Q: What is the target, and where does the binder sit on it?

A: It is a carboxypeptidase-like regulatory domain-containing protein from Gammaproteobacteria, possibly just one domain of it. The binder, a 92-residue minibinder, lays two helices across a patch of strands and loops. All structures and effects on binding described here are computed, not measured.

Q: The target sequence is: LCSFLAQSQQILKGRLIAEDTRLPVNAASIYLSNTSAGTISKNDGSFQIHPFPNGRYDLVVSVLGFETYVIAVQSNKLPDFLEIVLKPKVND

The starting binder is: SMSPEEIKEAIAITKAEIQIVKALIKIAIAIIEGIMDALEELAEEEESEETEEETRKLLSQLEGAASILEGLFALDRILQEMLDDLEEELAQ

Predicted complex (target, then binder):
């Protein structure tokens, strides 16, 4: 019974880390392009999208001071944990 | 103890609410991106009391917009759960 419901509700979990400081990145927008599915990263950089919708999507990470990060994700190939390293935007 | 007709009406209303929330999410994301663009342009200007005050104002607006977006994502999850429950009830 619980196993049946768990199969229909998939989760993408992950964390955002700044490349330069290796510190977590909070308050980042993480969303699936062309959907209403998304979330905001927490103070420890963690995020989750639950339930993860069936199909293939572009996951978009947008936050002040960092280059926008985009990666393709599929509901049938979700990683156990997605660590994303964000590149700071460079002045000069 | 809703009749099938009442359940169908509730489904239609919930679907309409989901479409509204999806539109609001798109708007919120666009606003956040606009604020981030403004902050990046401002960072290229020479520092002054005026640019520092404008930066603080834009950062406050960004925090508010991000909070609204987080709420919209949460509302979408609630509405999707309601829709699933209604459709399951109708199907029995």

Mutations are always in the binder, and each round builds on the template, the best design so far. What does D84N in helix 2 do?

A: D84 has no lasting contact with the target. Computed binding goes up, and the mutation is kept. N84 has none either, so although a negative charge is removed, the contacts do not explain the gain.

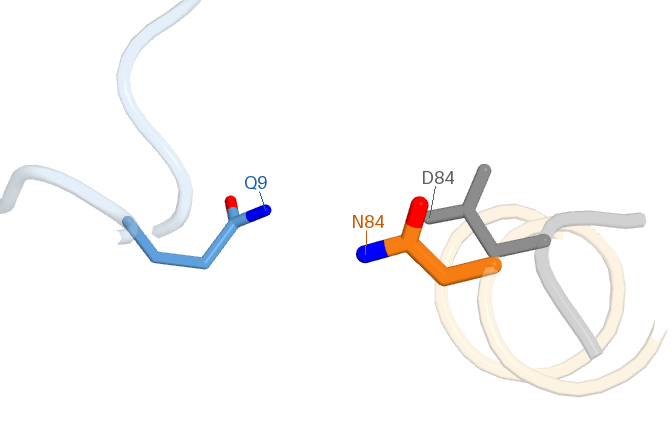
D84N near target Q9, with the old side chain gray, the new one orange and target residues blue. Only one of the repeated predictions is pictured each time, with dashes for its possible hydrogen bonds; the discussion ignores those that don't recur across predictions.

Q: What about I29L with E70A?

A: I29 in helix 1 rests against target Y31, and E70 in helix 2 against target I40. Computed binding drops sharply, and the template stays. The variant cannot be placed reliably on the target. Alanine may leave I40 uncovered, but this round cannot separate the mutations.

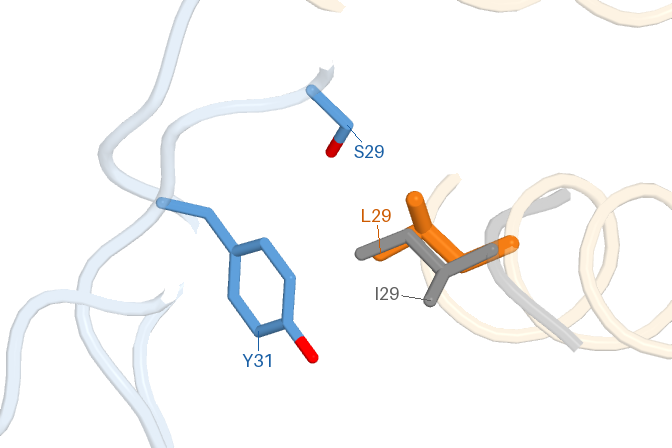
I29L overlaid on the template's pose, with target S29 and Y31.

Q: And I29L with R77S?

A: I29 lies on target Y31, while R77 in helix 2 hydrogen-bonds to the backbone of target G38. Computed binding rises, and both mutations are adopted. L29 keeps the Y31 contact, and the much shorter S77 bonds to the backbone of target H50 instead. Since leucine is acceptable here, E70A is the likelier cause of the previous loss.

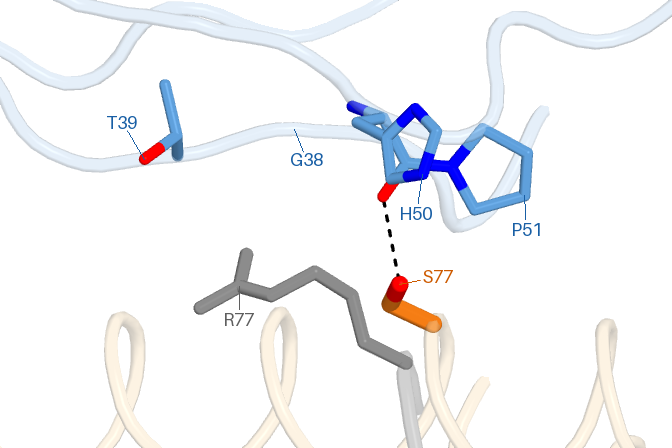
R77S with target G38, T39, H50 and P51.

Q: What comes of L29M, E40W and L62V?

A: L29 touches target Y31, E40 in helix 1 forms a salt bridge with target K89, and L62 in helix 2 meets target L64. The trio sends computed binding far down and is discarded. No dependable complex emerges. Three contacts are altered at once, so none can be singled out.

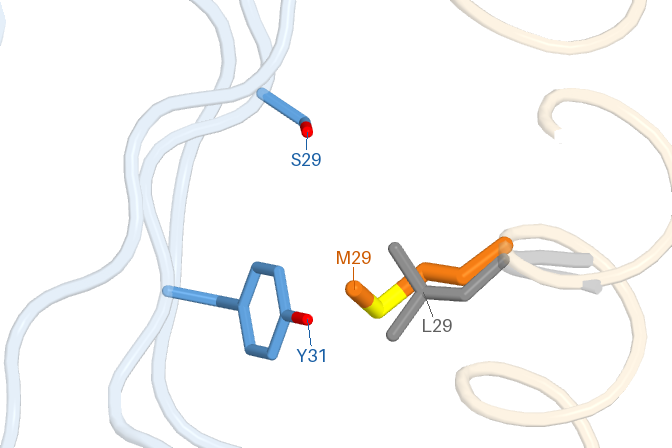
L29M overlaid on the template's pose, with target S29 and Y31.

Q: How do M36H, E44K and A66L fare?

A: In helix 1, M36 sits against target V63 and L64, and E44 has no regular partner. A66 in helix 2 grazes target I40. Computed binding goes up greatly, and all three enter the template. H36 retains both contacts, L66 brushes target A27 and I40, and K44 stays free. Histidine can both cover a nonpolar patch and donate a hydrogen bond, and later models show it bonding to the backbone of target L64. That may help, though the gain belongs to the set.

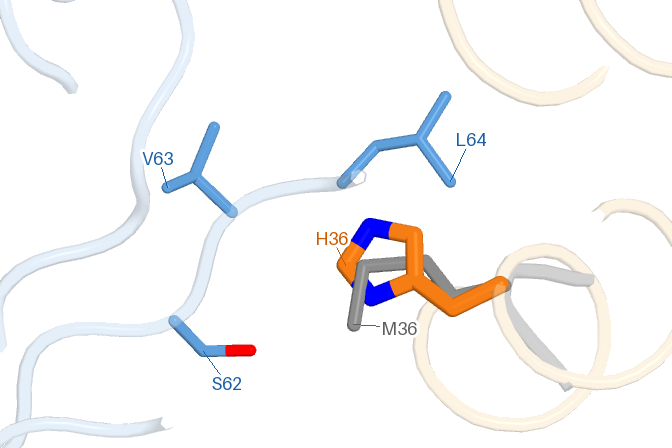
M36H with target S62, V63 and L64.

Q: What happens with K26E and D76G?

A: K26 in helix 1 has no stable contact, while D76 in helix 2 touches and hydrogen-bonds to target S36. The pair raises computed binding and is carried forward. E26 accepts a hydrogen bond from target Y31, whose hydroxyl suits a carboxylate. G76 only skims target S36, and binder F73 loses its contact there. The new bond may outweigh those losses, or removing the aspartate may itself help.

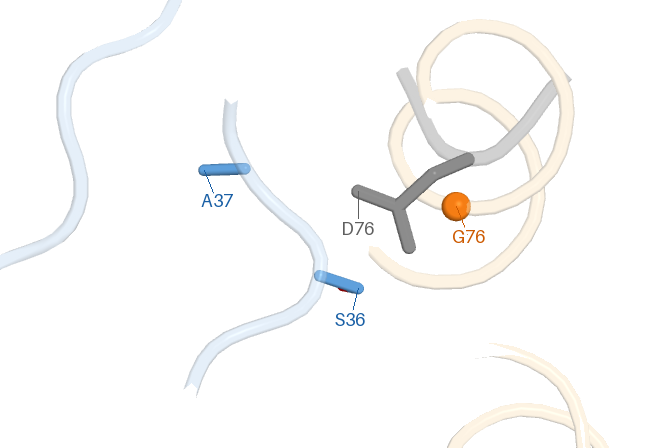
D76G with target S36 and A37.

Q: What do L39Y and E40K do?

A: L39 in helix 1 leans on target L64, and E40 pairs with target K89. Computed binding is about level, so the template remains. Y39 still covers L64, but K40 has no lasting contact, unsurprising for one lysine near another. The salt bridge seems dispensable, unless the tyrosine compensates.

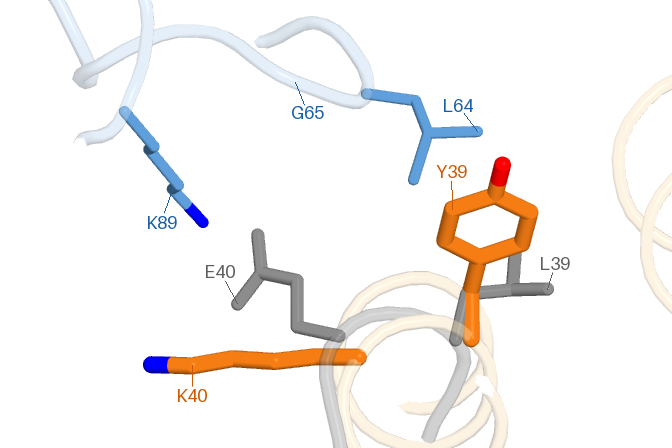
E40K and L39Y with target L64, G65 and K89.

Q: And H36M with F73R?

A: H36 contacts target V63 and L64 and bonds to the L64 backbone. F73 in helix 2 spreads over target Y31, A37, G38 and T39. Computed binding falls steeply, and neither mutation is kept. The prediction finds no trustworthy placement. Methionine is compatible with docking in earlier designs, so suspicion falls on F73R, which replaces a flat, nonpolar ring with a flexible, charged chain.

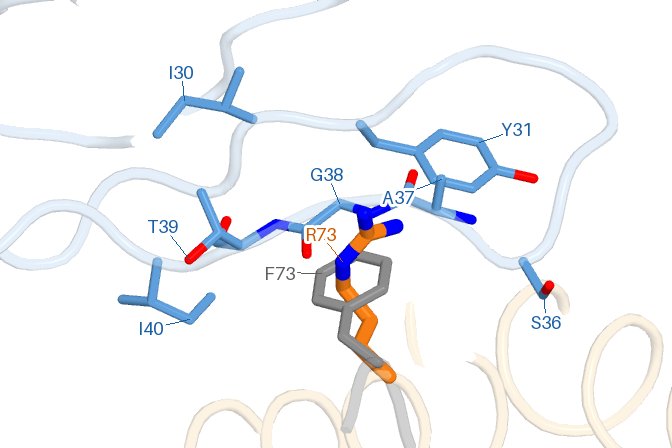
F73R overlaid on the template's pose, with target I30, Y31 and S36 through I40.

Q: How about I25V and E81I?

A: I25 in helix 1 touches target Y31 and S36, whereas E81 in helix 2 has no consistent partner. Up goes computed binding, and this becomes the template. I81 settles against target P51, a natural match for a nonpolar side chain. V25 just reaches target T35, while binder V21 and F73 gain contact with target S36. The smaller valine may let its neighbours approach, but either mutation could account for the rise.

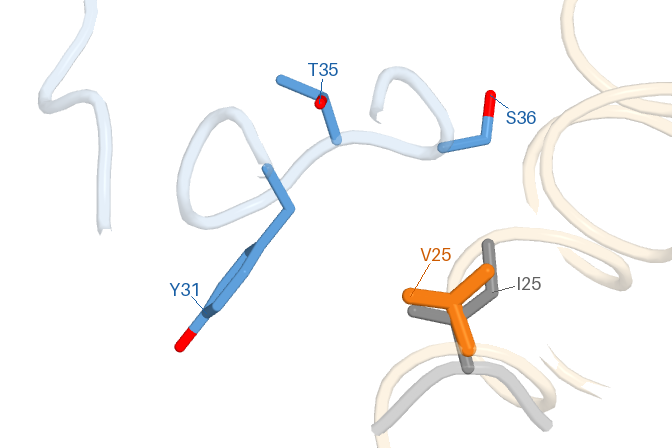
I25V with target Y31, T35 and S36.

Q: What follows from K22L and L29N?

A: K22 in helix 1 lies along target N34 and T35, and L29 against target Y31. Computed binding goes down, leaving the template as it is. Both new residues keep those partners, and binder E33 even gains a hydrogen bond to target S62. The fault may lie in chemistry: asparagine offers the tyrosine ring less nonpolar surface, and leucine may suit the polar loop less well than lysine.

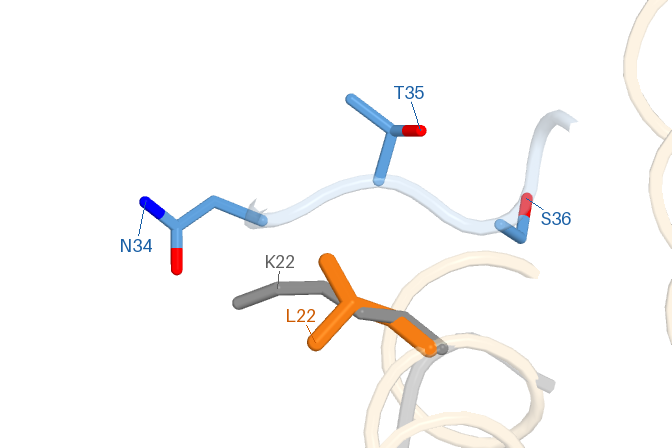
K22L with target N34, T35 and S36.

Q: What about E40V with E70W?

A: E40 makes the salt bridge to target K89, and E70 rests on target I40. There is a large fall in computed binding, and both are rejected. The binder's position becomes uncertain. Losing that bridge costs little in the L39Y and E40K round, so the bulky tryptophan crowding the target strand is the more plausible cause.

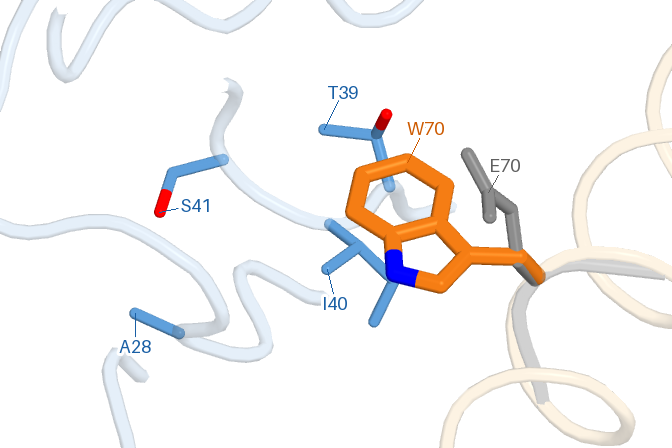
E70W overlaid on the template's pose, with target A28, T39, I40 and S41.

Q: And S3T with A43E?

A: Neither S3, in the binder's opening loop, nor A43, in helix 1, has a regular target contact. Computed binding hardly moves, and the template stands. T3 stays clear and E43 only brushes target N91, so both seem too peripheral to matter much.

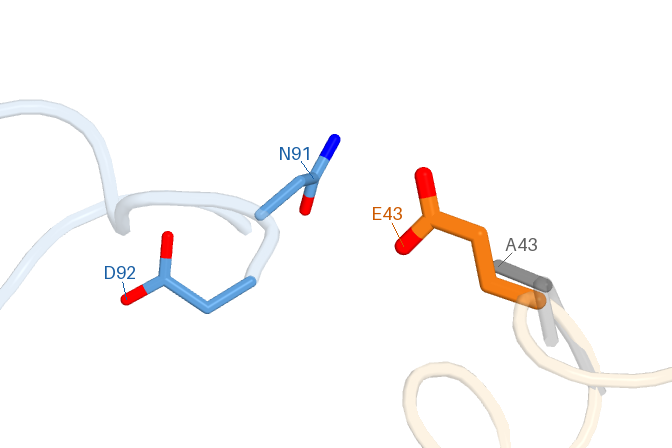
A43E with target N91 and D92.

Q: What do L29E and E40Q bring?

A: L29 covers target Y31, and E40 pairs with target K89. Computed binding is much lower, so the pair is dropped. The binder shifts: E29 hydrogen-bonds to target S29, and Q40 loses K89. Binder K22, L66 and F73 gain contacts with target S36, A27 and S29, respectively, but K22, H36 and L39 let go of target N34, V63 and L64. A charge at the nonpolar Y31 contact probably drives the move, and the new hydrogen bond does not make up for it.

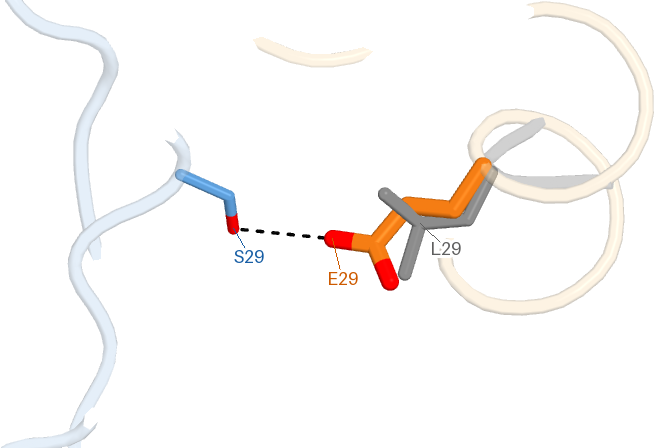
L29E with target S29, the template overlaid on the variant's pose.

Q: How do V21F, K44E and F73N turn out?

A: V21 in helix 1 touches target S36, K44 grazes target D92, and F73 spans target Y31 and S36 through T39. Computed binding plunges, and the template is retained. No convincing arrangement is found. K44E merely restores the starting residue, so losing the broad F73 contact is a likelier explanation, though F21 could also crowd the loop.

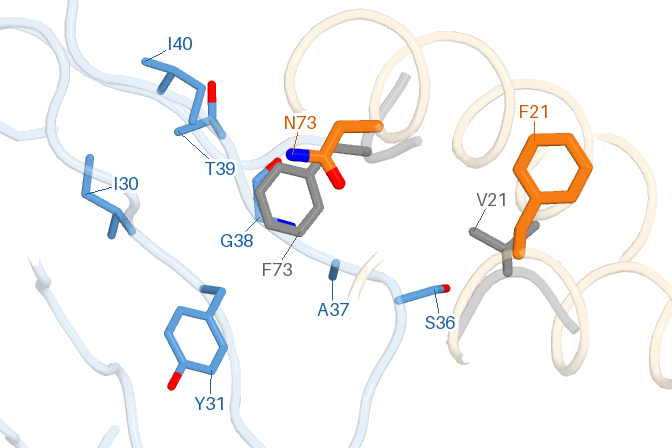
F73N and V21F overlaid on the template's pose, with target I30, Y31 and S36 through I40.

Q: What of E70S, A74E and I81E, all in helix 2?

A: E70 lies on target I40, A74 has no fixed partner, and I81 meets target P51. Computed binding is essentially unchanged, and none is adopted. S70 still skims I40, E74 stays free, and E81 touches P51, presumably through its methylene groups. Neither glutamate at 70 nor isoleucine at 81 looks essential. Why serine passes at 70 when alanine apparently does not is unclear, though the templates differ.

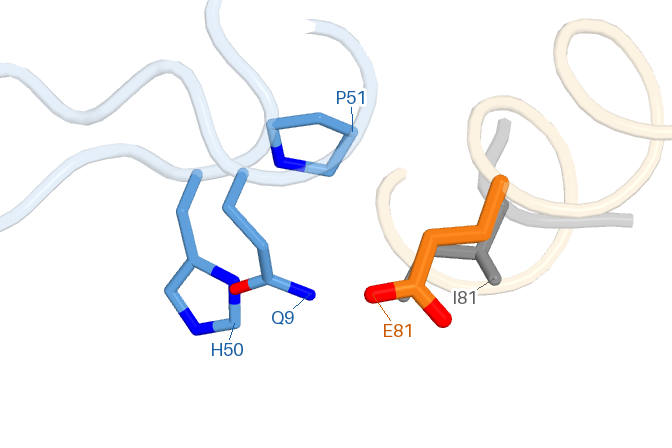
I81E with target Q9, H50 and P51.

Q: And F73E with N84Q?

A: F73 covers target Y31 and S36 through T39, while N84 lightly touches target S8, Q9 and P51. Computed binding goes down heavily, and the template holds. The model gives no reliable docking. N84Q is a mild change at the rim, so the likelier cause is a carboxylate placed against a tyrosine ring and backbone, with no positive partner among them.

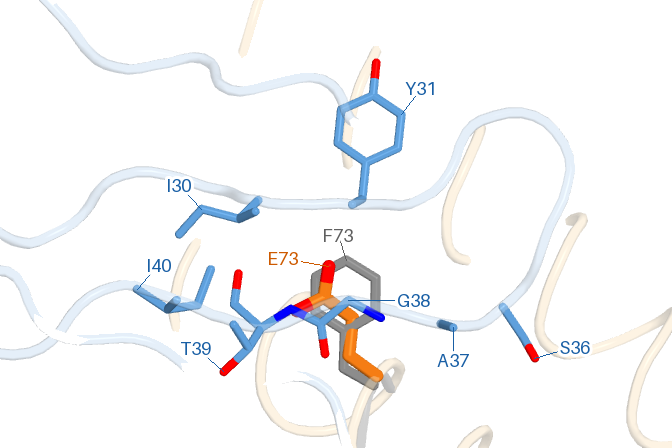
F73E overlaid on the template's pose, with target I30, Y31 and S36 through I40.

Q: Which design is best overall?

A: The template formed by the I25V and E81I round. It carries I25V, K26E, I29L, M36H, E44K, A66L, D76G, R77S, E81I and D84N. Its computed binding is far above the start's, and its interface is predicted with confidence.

Its sequence is: SMSPEEIKEAIAITKAEIQIVKALVEIALAIIEGIHDALEELAKEEESEETEEETRKLLSQLEGALSILEGLFALGSILQIMLNDLEEELAQ

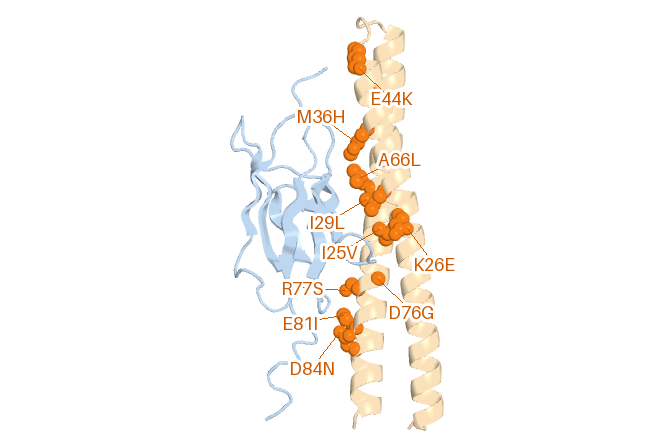
The whole final complex, with the target pale blue, the binder pale orange and side chains that differ from the start as orange spheres.

Q: What does this target want from a binder?

A: The predictions favor a nonpolar center: phenylalanine at binder 73 over target Y31 and S36 through T39, and leucine or isoleucine at binder 29 against Y31. On one flank, binder H36 and L39 cover target V63 and L64, with the histidine adding a backbone hydrogen bond. On the other, binder S77 bonds to the backbone of target H50, while Q80 and I81 meet target P51. Binder V21 and K22 hold the target loop from N34 to S36, and L69 and E70 cover target I40. The salt bridge from binder E40 to target K89 appears optional.

The predictions disfavor charged or polar residues at binder 73 and 29, and tryptophan or possibly alanine at 70. Each of these comes with other mutations, so the warnings are inferences, strongest at 73, where every replacement tried accompanies a large loss in computed binding.